# Reading a minibinder's interface with a CENP-V/GFA domain protein

The target is a CENP-V/GFA domain-containing protein from unclassified Oleiphilus: MTSQSFHQSASCSCTTSKITVRAQPFSRFKCHCTICQEIYNKPYAEFVVVNAKNVELNKSDQLLFAKYRRPPALTRGICQNCQSPLVGFLRLAPFLKLAFIPIDRFEDPGALPAAQGHIFYHSRSEEIDDNLPKFSGYWKSELAVSQSVLKGLIQH

The starting design is a 94-residue minibinder: PRIKRLLRRIFKDVIRELHRHFPNVNPDVVRAFDRYFEELLEEYPDDDEDLIDDFVDFVIFLVAVFSILNGGDFDPSSFIDKFEKKFDEAIDEL

Predicted complex (target, then binder):
Amino acid sequence: MTSQSFHQSASCSCTTSKITVRAQPFSRFKCHCTICQEIYNKPYAEFVVVNAKNVELNKSDQLLFAKYRRPPALTRGICQNCQSPLVGFLRLAPFLKLAFIPIDRFEDPGALPAAQGHIFYHSRSEEIDDNLPKFSGYWKSELAVSQSVLKGLIQH
Amino acid sequence: PRIKRLLRRIFKDVIRELHRHFPNVNPDVVRAFDRYFEELLEEYPDDDEDLIDDFVDFVIFLVAVFSILNGGDFDPSSFIDKFEKKFDEAIDEL
């Protein structure tokens, strides 16, 4: 078949947990929410978004999934061997379940789309001086993500 | 059923306000969202807090859909601000 098919593995930090992503992610954001700050021990985390139907859990025995109720309200899979997050899931609509994957889990992060903005910026631990849009507020941040996802699905 | 009754009331208000901005929207679209809302309610026990989170995500997605369909004078950010405030007040009453 064509060489343009997207296919990448992504792993937790210790490589015990592994997923396969079989479609080009259509969104990428820098998330400043407090959950991301705590889980990643960083000022923010950077994620791509893809339809969950294109994500396969290859090695998931050590992934513990839990619902995190602060924004974003994701069901996050964290590897119990290394405590690093690998994938989060969110159902937006009956036909649309999204997967959120940290960019640094991918084998080739250079193949991922460009970042589109900062979300949950009201929770930032530091000001970021770049030209990307910065979305503050819980509902406004999810609106920005939802609009990006829908535009990606339409241009698909 | 206190959470479900509250969410039904809020959803009616959201649809009413969206319809004021989009009076010519295809009624099949509205019916599809009504059907999904009912499916969402059926997935959860009455007072499960996960229902609240999923409802908020659904409402925001609905607003995003309408914002893309008819981008004219509709301001989805202002719409979201109004409903976020109303939602927070209603949840505090529970």
């Amino acid at each position: 078949m064509t060489s343009q098919s997207f296919h990448q593995s992504a792993s937790c930090s210790c490589t015990t947990s592994k997923i396969t992503v079989r479609a080009q992610p259509f969104s990428r954001f820098k998330c400043h929410c407090t959950i991301c700050q705590e889980i990643y021990n960083k000022p923010y985390a950077e994620f791509v978004v893809v339809n969950a139907k294109n994500v396969e859990l290859n090695k998931s025995d050590q992934l513990l999934f839990a619902k995190y109720r602060r924004p974003p309200a994701l069901t996050r899979g964290i590897c119990q061997n290394c405590q690093s997050p690998l994938v989060g899931f969110l159902r937006l609509a009956p036909f649309l379940k999204l997967a959120f994957i940290p960019i640094d889990r991918f084998e080739d992060p250079g193949a991922l789309p460009a970042a589109q903005g900062h979300i949950f910026y009201h929770s930032r631990s530091e000001e970021i001086d770049d030209n990307l849009p910065k979305f503050s507020g819980y509902w406004k941040s999810e609106l920005a993500v939802s609009q990006s996802v829908l535009k990606g699905l339409i241009q698909h | 059923p206190r959470i479900k009754r509250l969410l039904r009331r809020i959803f009616k208000d959201v649809i009413r306000e969206l319809h004021r901005h989009f009076p010519n929207v295809n009624p099949d679209v509205v019916r599809a969202f009504d059907r999904y809302f009912e499916e969402l309610l059926e997935e959860y026990p009455d007072d499960d807090e996960d229902l609240i989170d999923d409802f908020v995500d659904f409402v925001i997605f609905l607003v995003a859909v309408f914002s893309i369909l008819n981008g004219g004078d509709f301001d989805p950010s202002s719409f979201i601000d109004k409903f976020e405030k109303k939602f927070d007040e209603a949840i505090d009453e529970l």

The site has a basic patch on the target's strands (K67, R69), a nonpolar stretch running from strand into loop (L92 to F95), and a helical face extending from W139 past L150. The binder's helix 3 reaches all these regions, with helix 2 beside the loop and helix 4 near target W139.

Every structure and binding effect described here is computed rather than measured. Each variant is made from, and compared with, the best design so far, called the incumbent.

## Helix 4 and the edges of the site

The first variant, E84N, is predicted to weaken affinity for the target greatly. Binder E84, on helix 4, rests against target W139. The shorter, neutral asparagine hydrogen-bonds to that residue instead, and its surroundings shift: binder V63 and F79 meet the tryptophan, V56 and F87 leave it, and binder D81 loses its salt bridge to target K140. A new hydrogen bond need not mean a better interface. The starting design remains the incumbent.

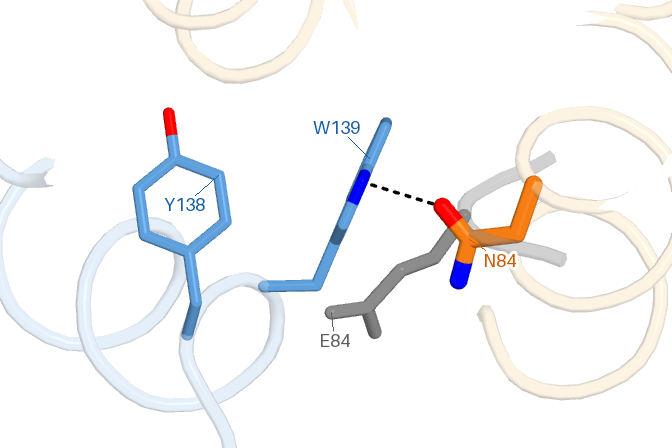
E84N beside target Y138 and W139, with the old side chain in gray, the new one in orange and target residues in blue. In every panel, a dashed line is a polar contact in that particular model; some don't hold up in repeat predictions, and the text doesn't count them.

Modelling D48E suggests essentially unchanged binding. Binder D48 lies in a loop and only grazes target R69. Glutamate keeps the charge and adds reach, yet finds no lasting contact, so little seems to be at stake. The edit is not kept.

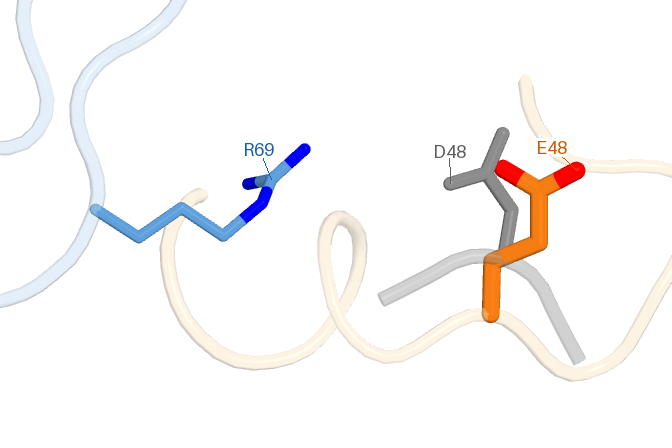
D48E, shown with target R69.

Grafting E84L onto the incumbent loosens its predicted grip. Leucine still lies against target W139, but the bridge from binder D81 to target K140 disappears, as does packing by binder D53 on target A73 and binder F61 on target F95. A greasy side chain beside a tryptophan is apparently not enough, and E84 stays.

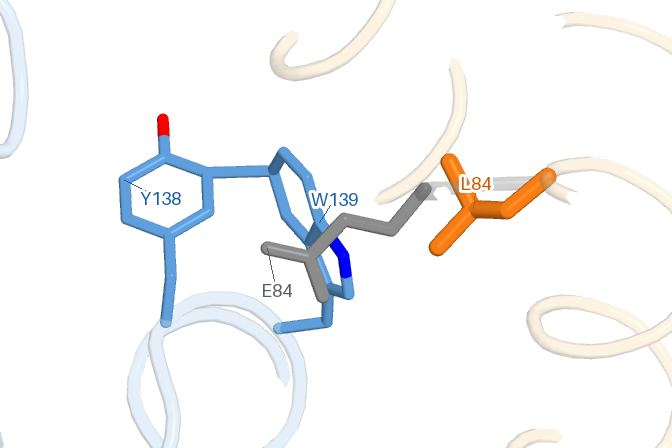
E84L, shown with target Y138 and W139.

Once E84R is made, the binder is expected to hold the target more loosely than the incumbent does. Arginine also keeps the contact with target W139, while binder D53 leaves target A73. Reversing the charge near target K140 could be costly, but neutral replacements also fare poorly, so the likelier common cause is loss of the carboxylate. The edit is dropped.

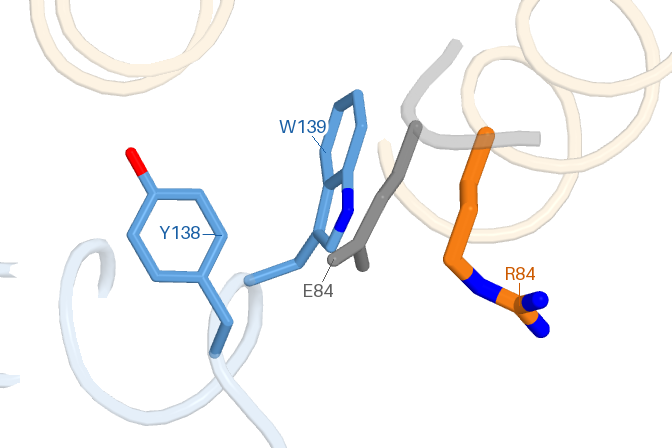
E84R, shown with target Y138 and W139.

E39Q is predicted to be favorable for binding. Binder E39, on helix 2, brushes target P94, whereas glutamine has no steady partner. Elsewhere, binder E49 settles against target R69, binder D53 gains a salt bridge to target K67, and binder F61 leaves target L96. Removing a charge beside a nonpolar loop may help, though the local contacts do not explain the gain. This variant becomes the incumbent.

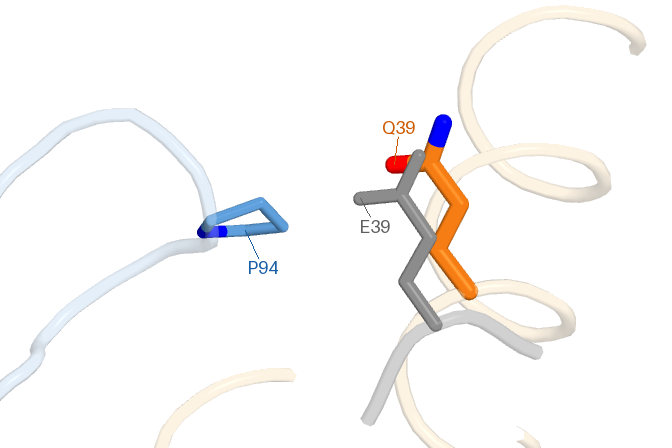
E39Q, shown with target P94.

The next variant, I80A, improves computed affinity. Binder I80, on helix 4, presses against target W139 and K140, while alanine only skims them and L143. Binder V59 and F83 now reach the tryptophan, and binder D57 meets target L90. Trimming a bulky, branched side chain plausibly lets its neighbors seat more closely. I80A is carried forward with E39Q.

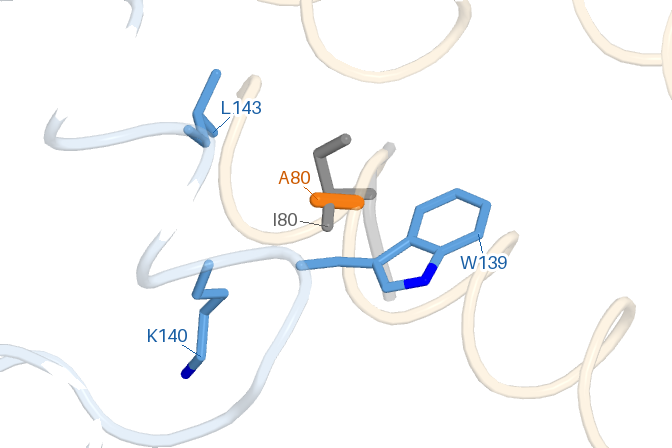
I80A, shown with target W139, K140 and L143.

## Helix 3 and its flanking helices

Modelling Y36M+V56W+A64S+E84W suggests much poorer binding. On helix 2, methionine keeps target P94 and adds F95. Both new tryptophans reach target P71, and the one at binder position 84 gives up target W139. On helix 3, A64 sits snugly against target S146 and Q147, whereas the polar serine makes only glancing contacts. Added bulk may displace the helices, but no single edit can be blamed. None is kept.

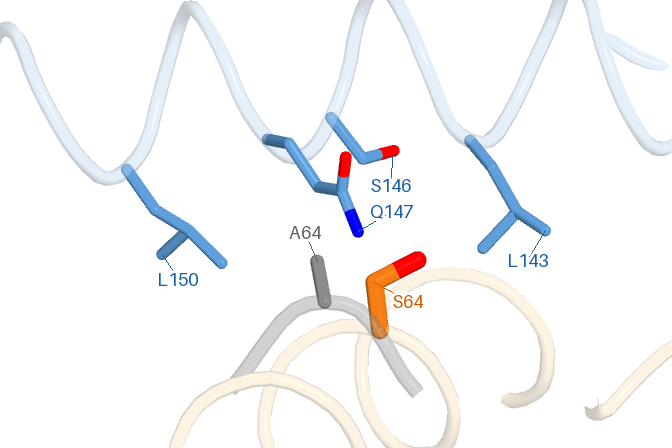
A64S, shown with target L143, S146, Q147 and L150.

Grafting Y36R+L40A+E49L+D54E onto the incumbent sharply loosens its modelled grip. Binder R36 still touches target P94, and A40 loses the leucine's faint contact with target R91. On helix 3, L49 stays against target R69 but trades a salt bridge for a backbone hydrogen bond. Binder D54 pairs with target R91 in the incumbent; the longer glutamate does not, and binder E43 loses its bridge to that arginine too. Weaker charge pairing is a reasonable explanation for the set as a whole. The incumbent stands.

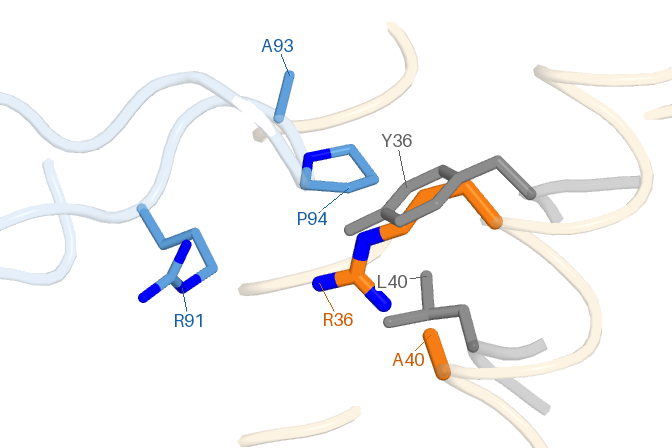
Y36R+L40A, shown with target R91, A93 and P94.

Once I60P is made, the binder is predicted to grip far more loosely. Binder I60 lies in the middle of helix 3, against target W139, E142 and L143. Proline keeps those partners, but binder V56 slips off target W139 and binder D54 loses its bridge to target R91. Proline lacks the backbone NH that a helix uses for hydrogen bonding, so in this particular sequence it may shift how helix 3 sits. The edit is set aside.

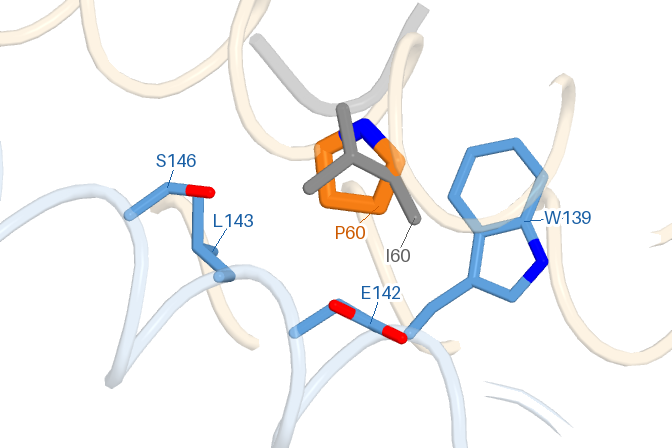
I60P, shown with target W139, E142, L143 and S146.

Y36S+S67Y+F83Y+E84Q is computed to be strongly unfavorable for binding. Binder S36 retains target P94, and Y83 and Q84 remain on target W139. However, the small S67 on helix 3 hydrogen-bonds to target Q147, which the bulky tyrosine hardly contacts. Binder D54 again loses its bridge to target R91. These losses and the missing charge at position 84 are all candidate causes that this variant cannot separate. The incumbent is unchanged.

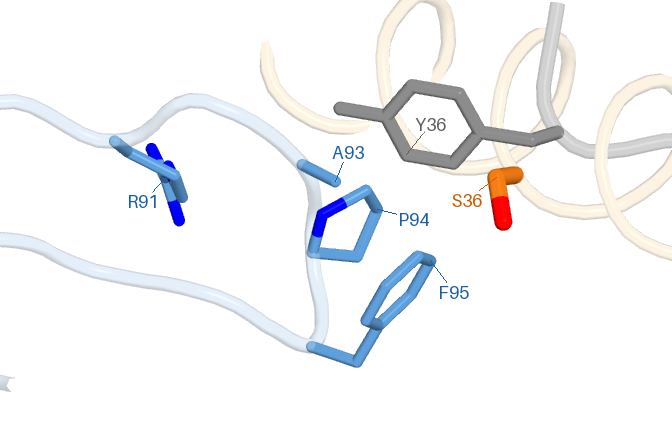
Y36S, shown with target R91, A93, P94 and F95.

## Helix 3 along the target's strand and loop

The variant D57N+L62V+V63I+S77A improves predicted affinity. Binder D57 touches target L90 but sits close to target E142, another negative charge. Asparagine is similar in size, removes that repulsion and can donate a hydrogen bond. Here it bonds to the backbone of target R91 and nestles against L90 and L92.

Binder position 62 has no steady target contact before or after, I63 keeps the valine's contact with target L143, and A77 on helix 4 rests more fully on target K140. D57N offers the clearest chemical explanation, but it is never tested alone. All four edits enter the incumbent.

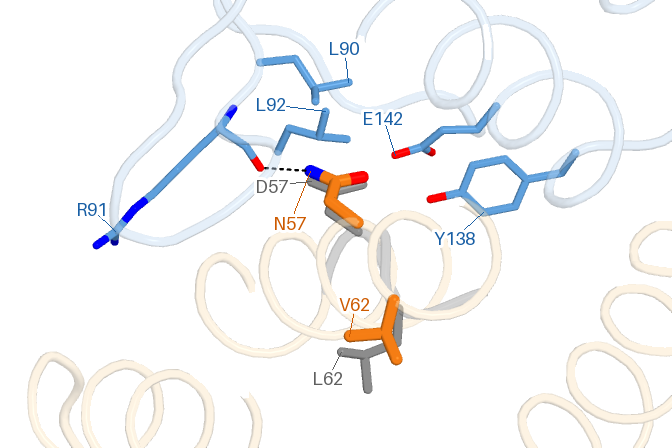
D57N+L62V, shown with target L90, R91, L92, Y138 and E142.

Modelling F58L+F61R+I68L+F87Y suggests far poorer binding. Binder F58 covers target A93 and P94, and leucine loses both. Binder F61 lies among target L92, A93, F95 and L150, while arginine offers only a hydrogen bond to the L92 backbone. Binder L68 keeps target L150 and Y87 keeps target W139, so those changes look milder. Stripping aromatic rings from a nonpolar patch and placing a charge there probably contributes to the loss. The set is discarded.

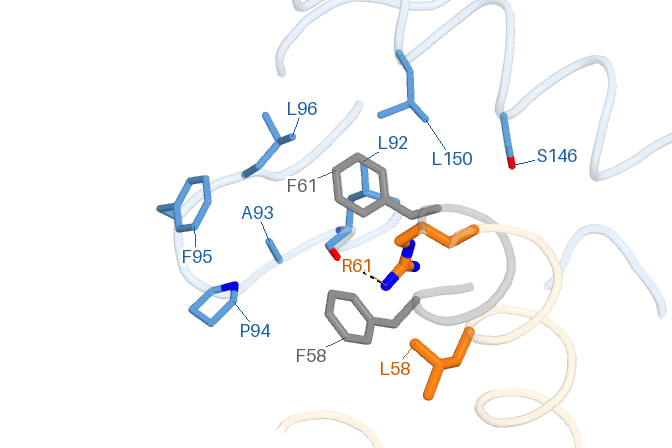
F58L+F61R, shown with target L92, A93, P94, F95, L96, S146 and L150.

## The target's helical face

Grafting E43L+V59A+I60L+A64P onto the incumbent greatly loosens its expected grip. Leucine at binder position 43 cannot form the salt bridge to target R91, and A59 no longer reaches target W139. Binder L60 and P64 keep their predecessors' partners, although proline may strain helix 3. Charge, packing and backbone all change together, so the cause stays open. No edit is retained.

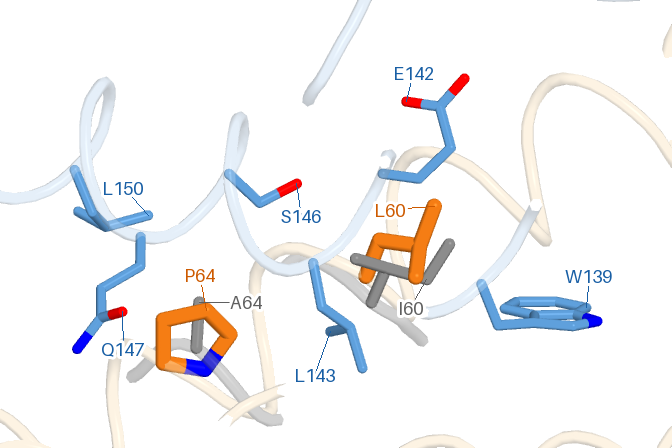
I60L+A64P, shown with target W139, E142, L143, S146, Q147 and L150.

Once E84M is made, the binder is expected to hold on much more loosely. In this incumbent, E84 both lies against target W139 and hydrogen-bonds to its backbone. Methionine preserves only the packing, and across the interface binder E49 and D50 lose their salt bridges to target R69. Glutamate's combination of reach and charge may help position the whole binder, which would fit every replacement tried here. E84 stays.

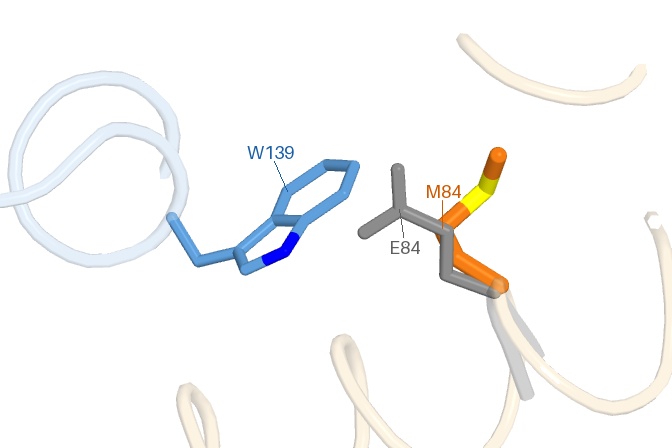
E84M beside target W139, with the old binder laid onto the new pose.

I60P, made on the present incumbent, is predicted to be roughly neutral for binding. Proline again keeps target W139, E142 and L143. Binder S67 loses its hydrogen bond to target Q147 and F83 leaves the tryptophan, while binder F61 gains target S146 and A80 gains target W139. The same edit carries a large predicted penalty before D57N+L62V+V63I+S77A, so its effect seems to depend on the surrounding sequence, though the contacts do not show why. The incumbent keeps I60.

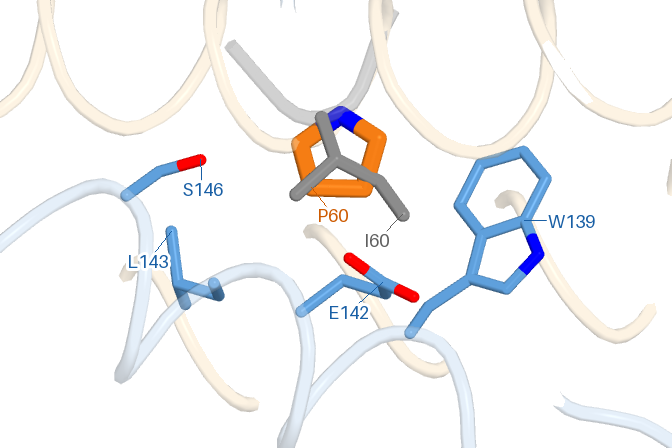
I60P, shown with target W139, E142, L143 and S146.

## The whole interface

The best design carries E39Q+D57N+L62V+V63I+S77A+I80A. It is predicted to bind far better than the start, and its interface is modelled with confidence.

Its sequence is: PRIKRLLRRIFKDVIRELHRHFPNVNPDVVRAFDRYFEQLLEEYPDDDEDLIDDFVNFVIFVIAVFSILNGGDFDPASFADKFEKKFDEAIDEL

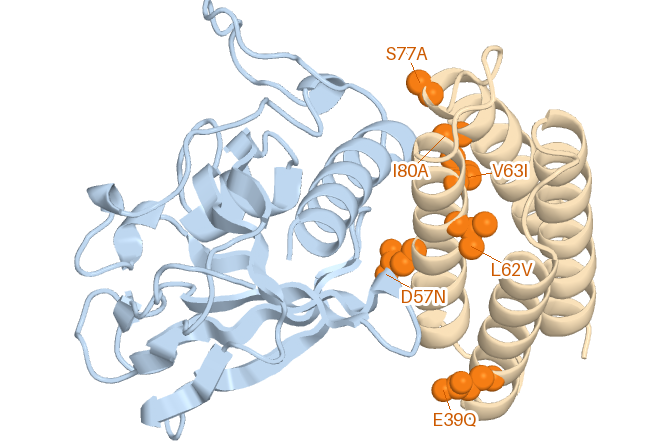
The final complex, with the target in pale blue, the binder in pale orange and side chains that differ from the start as orange spheres.

The predictions favor a binder whose helix 3 changes chemistry along its length to match the target. Acidic E49, D50 and D53 face target K67 and R69, while D54, joined by E43 from helix 2, pairs with target R91. At position 57, near target E142, the favored design has a neutral amide. Aromatic F58 and F61 then cover the target's nonpolar strand and loop. Along the target's helical face, binder V56, V59, I60, I63, V65 and I68 supply hydrophobic packing, A64 fits closely, and S67 bonds to target Q147. Most of these preferences rest on contacts and grouped edits, so they are tentative individually.

Single edits give firmer guidance: the predictions favor glutamine over glutamate at binder position 39, alanine over isoleucine at 80, and glutamate over everything tried at 84, where it joins F83 and F87 around target W139. They argue against breaking up the acidic contacts, charging the aromatic patch or replacing E84. Proline in helix 3 is best avoided too, since its predicted effect is at best neutral.